# Mutating a minibinder against a Paenibacillus protein

The target was a group II intron maturase-specific domain-containing protein from Paenibacillus.

Target sequence: MSLPREKVKKQSKMNIYAYPKDKSIQSFMDTIRTRTHRRIPLTVFELIDSINPVIRGWGNYFRKAHVRKLFNRLQRWIIRRIWSHRFKRWRNTGWKKLPESILYSKYKLVNLLSLIPDLNLWTAPRG

Starting minibinder: QTLEEKVDELYDITFDAIFEFADKNGDEKGDELDEKMYEAFDKIMAILLGMTFEEYLEKLEKEDEEQ

This is the structural model for those sequences.
Amino acid sequence: MSLPREKVKKQSKMNIYAYPKDKSIQSFMDTIRTRTHRRIPLTVFELIDSINPVIRGWGNYFRKAHVRKLFNRLQRWIIRRIWSHRFKRWRNTGWKKLPESILYSKYKLVNLLSLIPDLNLWTAPRG
Amino acid sequence: QTLEEKVDELYDITFDAIFEFADKNGDEKGDELDEKMYEAFDKIMAILLGMTFEEYLEKLEKEDEEQ
């Protein structure tokens, strides 16, 4: 991965491919933070159902900008909040007990990275 | 403000700090910091609860089994 994927920016002038402003990122994080607080009385299924629309909506709006690094960081941050809620602590044993693959496959967590138009170049040629 | 409420605030501060660190220094270094912070917090928590780190880890494993 030696070059950033820059070619989308030019052709989307009318689509406004602007990178999310700090206020937008903070508003997104505030919404996720509120819905993933450690003591919210929801199951993991219910919690993920509550945040998936937010992740999908915000992610789809910005997915054409140069956001791969940002989306990866945000996705990791979201997963750690889910672990914090599930295990009622700031400890990270979630990667052993509730790995990311299970969050995506069983709990249907939306992956911000999967919304990016060029992601499939990485995932298609493995077989 | 209870100890648990203070810990919630520290957790949020730490997640945000790791996010900002990775933004400035790259995801690989962010992952390294993340791993170190998990261990550090577990050690701090053990001290606050008056137990050894090993006892704290065992406590967490028991709590995980109740699920």

Every structure described here is a computed model of the two proteins together, and every outcome is a prediction from such models, not a measurement.

## Design 1: D23M

Replacing Asp23 in the binder's first helix with methionine sent computed binding up. The starting binder could not be placed reliably on the target, but Met23 settled against the target's Leu70 and Arg73. A flexible, nonpolar side chain probably suited the leucine and the arginine's hydrocarbon stem better than a short, charged one. This design became the baseline.

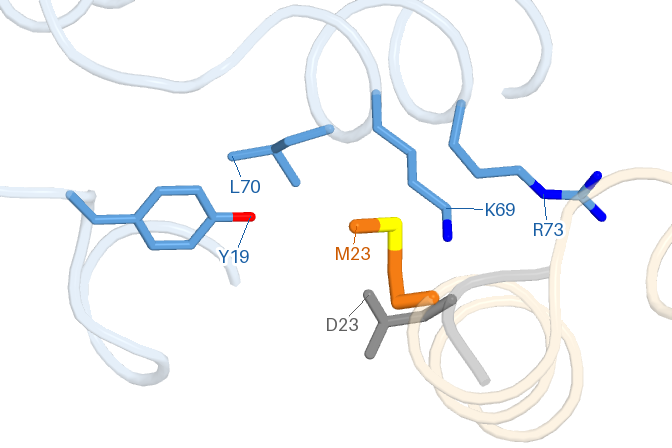
D23M, with the old side chain in gray, the new one in orange, and target residues Tyr19, Lys69, Leu70 and Arg73 in blue. Only one of the repeated predictions is pictured each time, with dashes for its possible hydrogen bonds; the description keeps to bonds found in a majority of the models.

## Design 2: G26A

Computed binding went down with G26A, in a binder loop. Glycine and alanine both only grazed the target's Lys69. Nearby, however, target Arg73 lost its packing with binder Ala22 and its salt bridge with binder Asp27, gaining a hydrogen bond to the binder's backbone at Gly30. The loop may have needed glycine's flexibility, and Gly26 stayed.

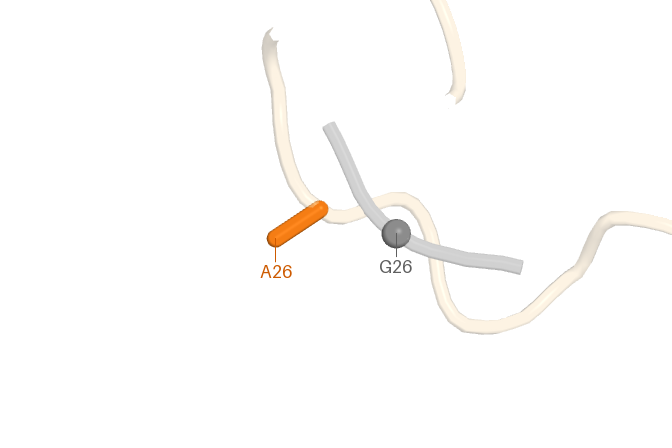
G26A, with the old binder overlaid on the new pose and no target residue near enough to draw.

## Design 3: F19K

The first-helix mutation F19K drove computed binding far down. Phe19 had rested among the target's Met29, Leu70, Arg73 and Leu74, and with lysine the model found no dependable pose. Putting a positive charge into a largely hydrophobic patch, beside an arginine, was probably costly. The mutation was dropped.

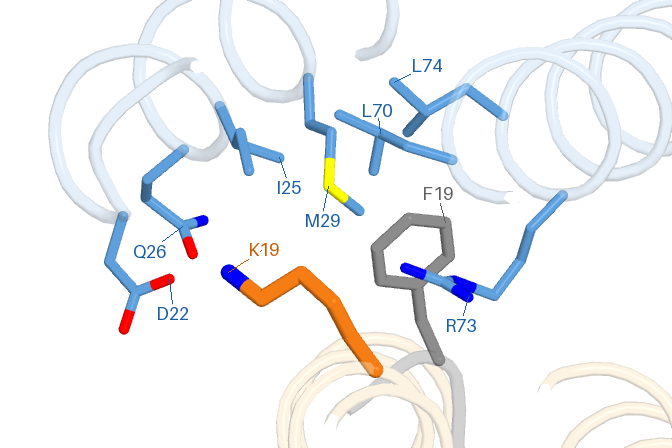
F19K among target residues including Met29, Leu70, Arg73 and Leu74.

## Design 4: D64E

In the third helix, D64E left computed binding about level. Asp64 had formed a salt bridge with target Arg89 and a backbone hydrogen bond to target Lys97. The longer glutamate made salt bridges with both, but binder Leu60 came away from target Arg91. These changes may have offset each other, and the baseline kept aspartate.

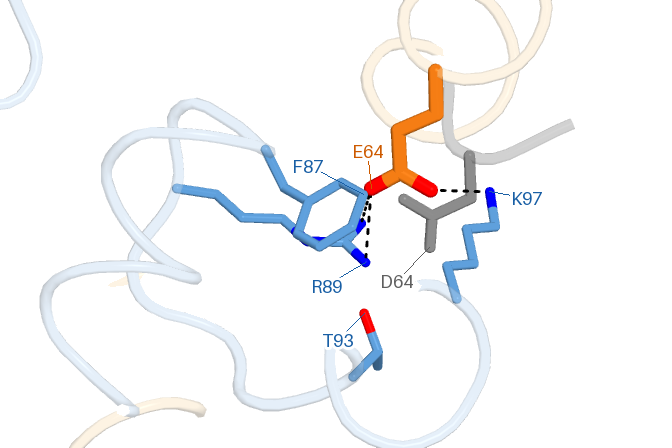
D64E with target residues Phe87, Arg89, Thr93 and Lys97.

## Design 5: Y38F

Computed binding hardly moved when Y38F removed a hydroxyl from the second helix. Either ring lay against the target's Arg80, Trp90, Arg91 and Asn92, suggesting that the ring mattered more than the hydroxyl. Binder Leu60 lost its packing with target Arg91, and binder Asp64 its hydrogen bond to target Lys97, at no evident cost. Tyrosine was retained.

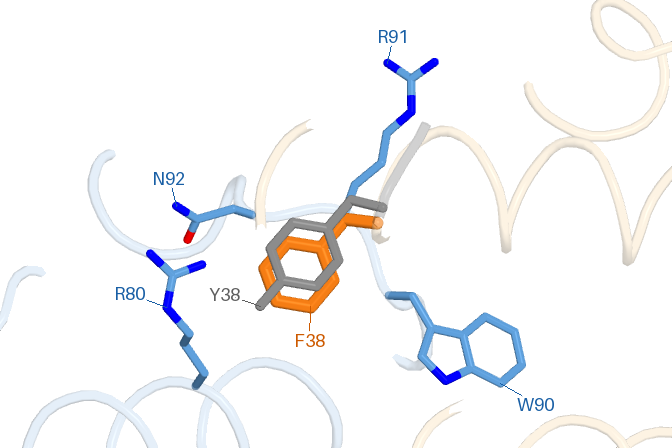
Y38F beside target residues Arg80, Trp90, Arg91 and Asn92.

## Design 6: D8V

Swapping Asp8 in the first helix for valine brought computed binding down. The aspartate had leaned on target Arg38 and formed salt bridges with it and neighboring Arg39. With valine, the binder's placement became uncertain, plausibly because an uncharged side chain could not pair with those arginines. Asp8 remained.

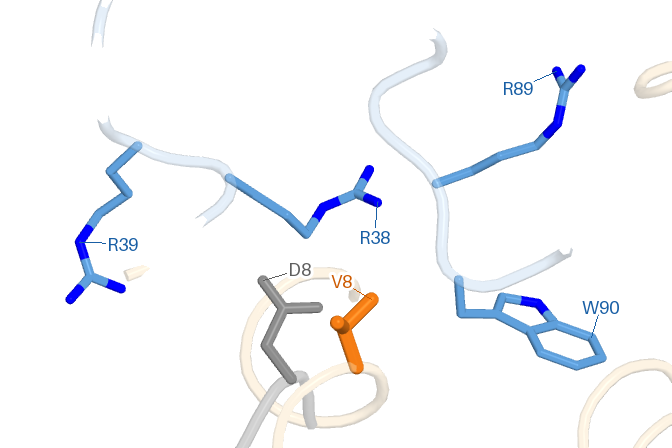
D8V with target residues Arg38, Arg39, Arg89 and Trp90.

## Design 7: D34Q

With D34Q, in the second helix, computed binding went up. Asp34 had made salt bridges with the target's Arg73 and Arg80, whereas glutamine only brushed Arg73, so the local contacts did not explain the gain.

The benefit may have arisen elsewhere. Binder Asp8 now packed against target Trp90, binder Tyr11 hydrogen-bonded to that tryptophan's backbone, and the backbone of binder Leu60 bonded to target Arg89. D34Q joined D23M in the baseline.

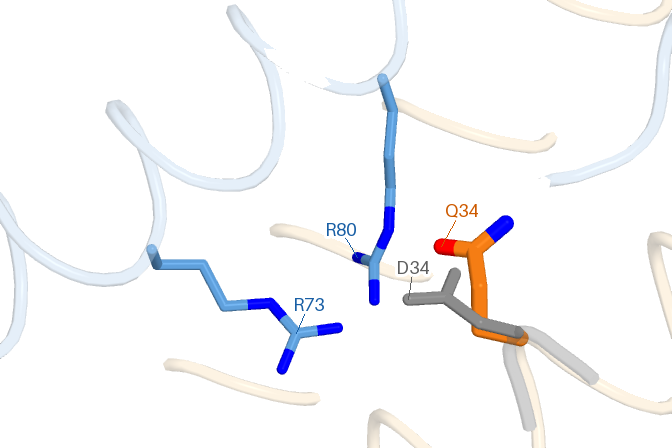
D34Q near target residues Arg73 and Arg80.

## Design 8: E61D

Shortening Glu61 to aspartate in the third helix lowered computed binding. Neither side chain had a lasting contact with the target, so the effect was presumably indirect. Binder Asp16 gained a hydrogen bond to target Trp77, but binder Asp12 lost its salt bridge to target Arg33, and binder Phe19 left target Leu70. The baseline was unchanged.

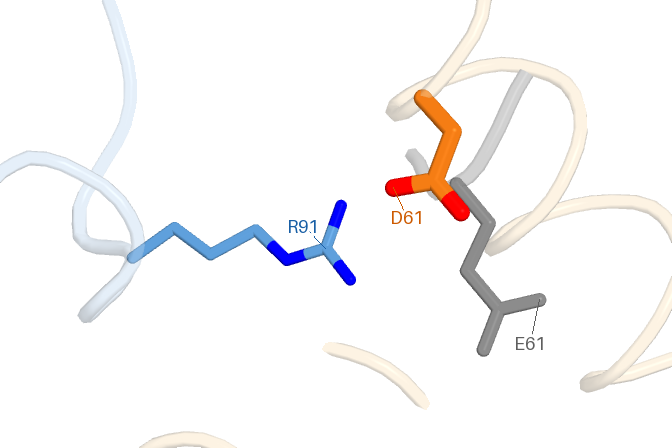
E61D with target residue Arg91.

## Design 9: I13R

Computed binding fell steeply with I13R, in the first helix. Neither isoleucine nor arginine engaged the target consistently, and the backbone hydrogen bond from binder Leu60 to target Arg89 disappeared. That distant change did little to explain so large a drop. The mutation was set aside.

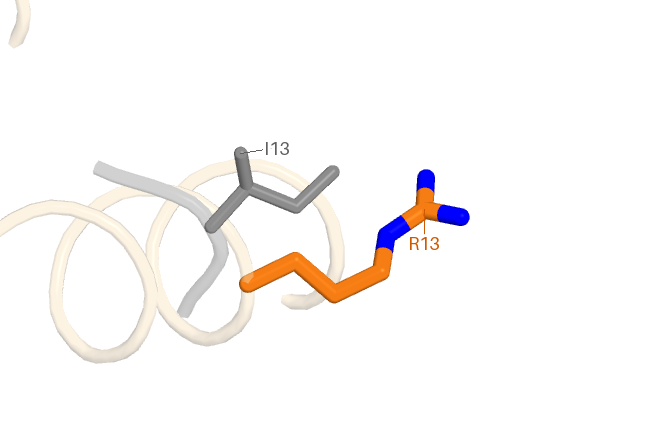
I13R, with no target residue close enough to show.

## Design 10: M23Y

Putting tyrosine in place of Met23 in the first helix took computed binding far down. Methionine had nestled against the target's Lys69, Leu70 and Arg73, with a backbone hydrogen bond to Lys69. Tyrosine kept only the Leu70 contact. Binder Phe19 also traded target Leu70 for Trp77, and binder Asp12 lost its salt bridge with target Arg33. A rigid ring apparently fitted here less well than a pliable chain, and Met23 stayed.

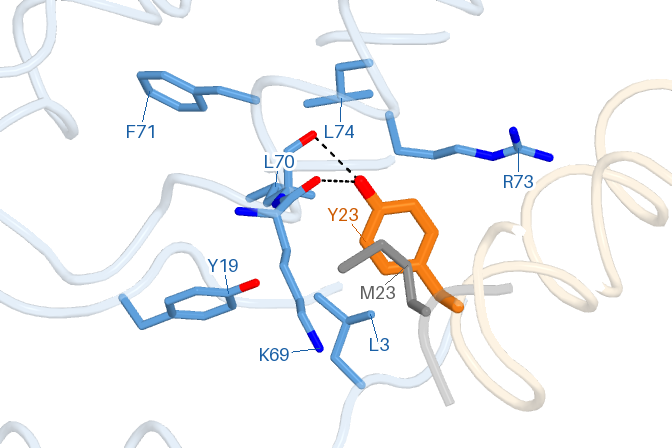
M23Y among target residues including Lys69, Leu70 and Arg73.

## Design 11: V7Q

V7Q, also in the first helix, moved computed binding down. Valine had sat against target Trp90, while glutamine merely skimmed target Arg38. The binder's Asp8 and Met45 lost their packing with Trp90 too, and its Phe19 parted from target Leu70. The polar replacement may have loosened the cluster around the tryptophan. It was not kept.

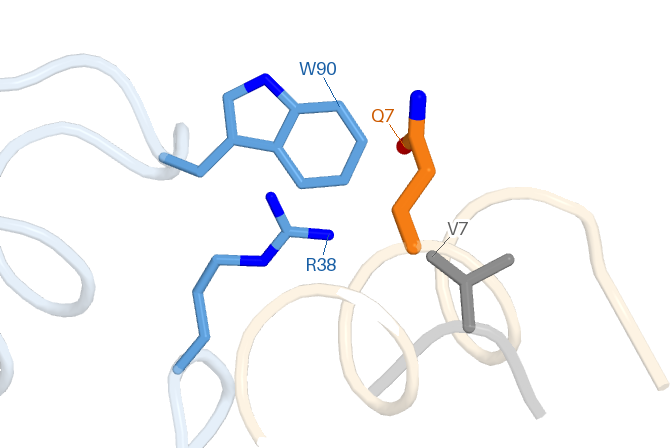
V7Q with target residues Arg38 and Trp90.

## Design 12: E20W

Computed binding went up sharply when Glu20 in the first helix became tryptophan. Glutamate had found no stable partner, but Trp20 spread across the target's Asp22, Ile25, Gln26 and Met29 and hydrogen-bonded to Gln26. Tryptophan offers a broad ring and a hydrogen-bond donor, which likely suited this mix of polar and nonpolar surface.

Along the same helix, binder Glu4, Glu5 and Phe15 gained packing with target Trp90, Arg39 and Arg81, respectively. Binder Tyr11 lost its hydrogen bond to target Trp90, while binder Asp12 and Phe19 lost their respective interactions with target Arg33 and Leu70. E20W entered the baseline alongside D23M and D34Q.

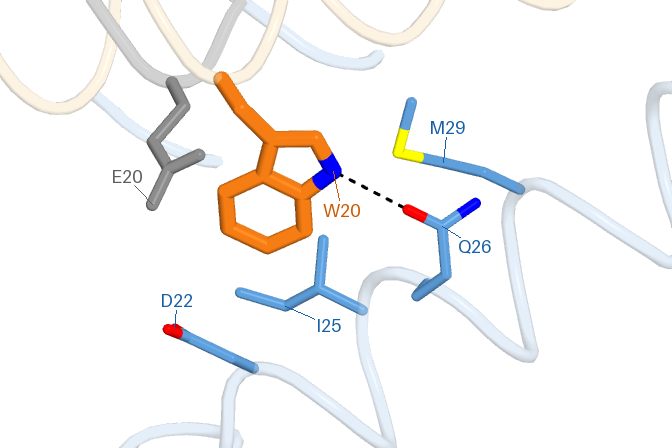
E20W with target residues Asp22, Ile25, Gln26 and Met29.

## Design 13: D31E

Lengthening Asp31 to glutamate in the second helix made little difference to computed binding. Both acids formed salt bridges with the target's Arg76 and Arg80, so charge seemed to matter more than reach. Shifts elsewhere, including a new salt bridge from binder Glu35 to target Arg91, brought no clear net benefit. Aspartate was retained.

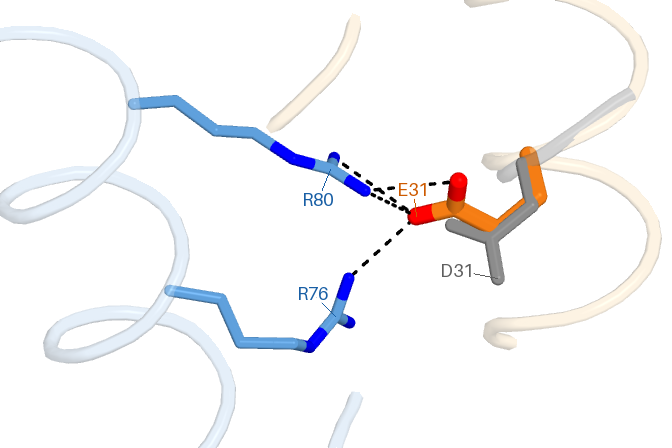
D31E beside target residues Arg76 and Arg80.

## Design 14: F19W

Enlarging Phe19 to tryptophan in the first helix pushed computed binding far down. Tryptophan kept phenylalanine's contacts with target Ile25, Met29, Arg73, Leu74 and Trp77, and added Leu70 and a hydrogen bond to the Arg73 backbone.

Those local contacts did not account for the drop. The larger ring may have displaced its helix: despite gains elsewhere, binder Glu4 and Phe15 lost their packing with target Trp90 and Arg81, respectively, and binder Asp16 lost its hydrogen bond to target Gln26. Phe19 stayed.

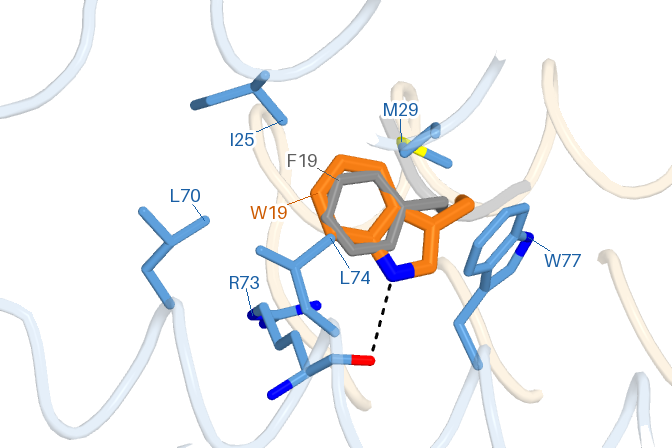
F19W among target residues Ile25, Met29, Leu70, Arg73, Leu74 and Trp77.

## Design 15: I13R

Made on the baseline that now carried Trp20, I13R left computed binding essentially unchanged. Again, neither residue at this first-helix position held a contact with the target. Around target Trp90, the binder gained interactions through Tyr11 and Tyr38 and lost those through Glu4 and Leu48. The contrast with the earlier steep fall suggested that a mutation's predicted effect can depend on the rest of the binder. Isoleucine was kept.

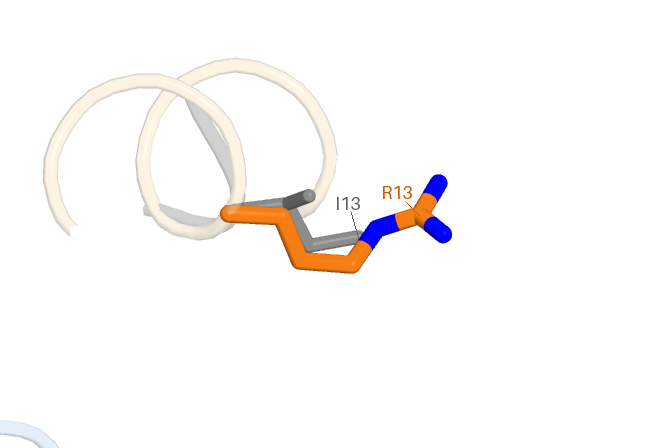
I13R, without any target residue in drawing range.

## Design 16: F41L

Computed binding dropped with F41L, in the second helix. Phenylalanine had reached target Trp90, but the smaller leucine made no persistent contact, perhaps because it was too short. Binder Trp20 also slipped off target Met29, and binder Asp31 exchanged its salt bridge with target Arg80 for one with Arg73. The mutation was discarded.

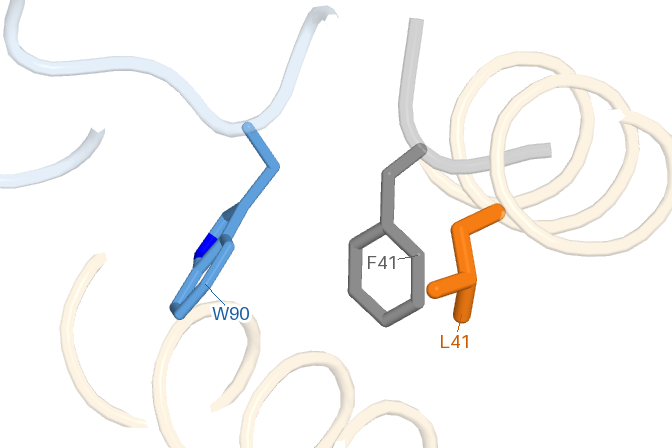
F41L with target residue Trp90.

## Design 17: D42Y

One position along the second helix, D42Y sent computed binding down. Both side chains lay against target Arg91, but only aspartate could form a salt bridge with it, so the missing charge was a likely cause. The salt bridge between binder Asp31 and target Arg80 vanished as well. The baseline kept Asp42.

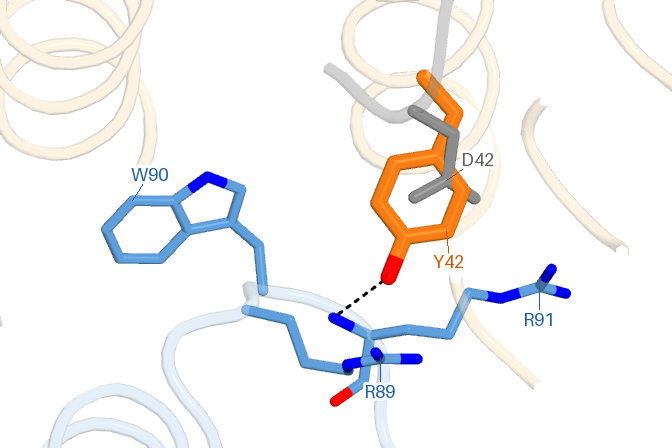
D42Y near target residues Arg89, Trp90 and Arg91.

## Design 18: F41R

Changing Phe41 in the second helix to arginine raised computed binding. Like phenylalanine, arginine packed against target Trp90, and it added a hydrogen bond to that residue's backbone. Its long stem and polar tip apparently outweighed the drawback of a positive charge near target Arg89.

Binder Glu4 moved from target Trp90 to a salt bridge with Arg89, possibly easing that repulsion. Binder Asp8 gained a backbone hydrogen bond to target Arg38, while binder Glu5 and Val7 lost their packing with target Arg39 and Trp90, respectively. F41R was carried forward.

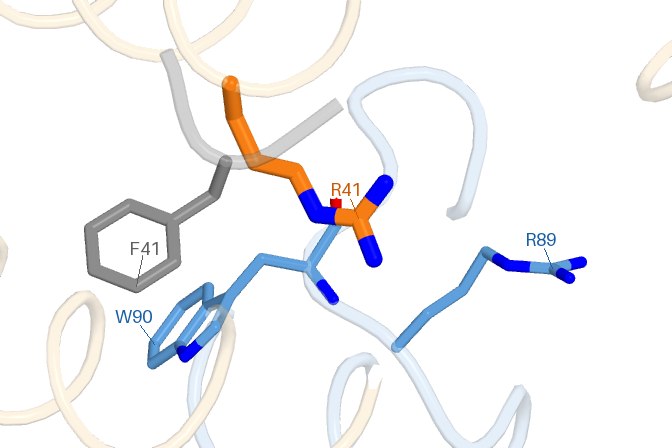
F41R beside target residues Arg89 and Trp90.

## The final design: E20W, D23M, D34Q and F41R

The best design combined these four mutations. Its computed binding was far above that of the start, and its interface was modeled with confidence.

Final sequence: QTLEEKVDELYDITFDAIFWFAMKNGDEKGDELQEKMYEARDKIMAILLGMTFEEYLEKLEKEDEEQ

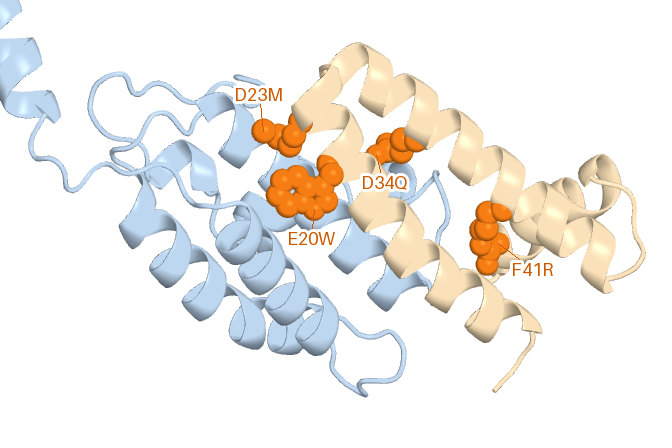
The final complex, with the target in pale blue, the binder in pale orange and the side chains that differ from the start as orange spheres.

## What this target wants from a binder

The predictions favored hydrophobic anchors on the binder's first helix. Phe19 filled the patch around target Met29, Leu74 and Trp77, Trp20 covered target Ile25 and Gln26, and flexible Met23 lay against target Leu70 and Arg73. Target Trp90 was another focus, surrounded by the binder's Asp8, Tyr11, Phe15, Tyr38 and Arg41. Either ring tested served at position 38, while position 41 did best with a long side chain that could also hydrogen-bond.

Around these anchors, the models favored acids facing the target's many arginines, as at binder positions 4, 5, 8, 12, 27, 31, 63 and 64. Aspartate and glutamate performed alike at 31 and 64. Charge matching had exceptions, though, since neutral glutamine beat a salt-bridging aspartate at 34.

The predictions argued against lysine or tryptophan at binder position 19, tyrosine at 23, glutamine at 7 and leucine at 41. They also disfavored trading the acids at 8 and 42 for uncharged residues, replacing Gly26 with alanine and shortening Glu61. Overall, they favored side chains that fitted their own patch and suited the rest of the interface, which extra bulk or added local contacts did not guarantee.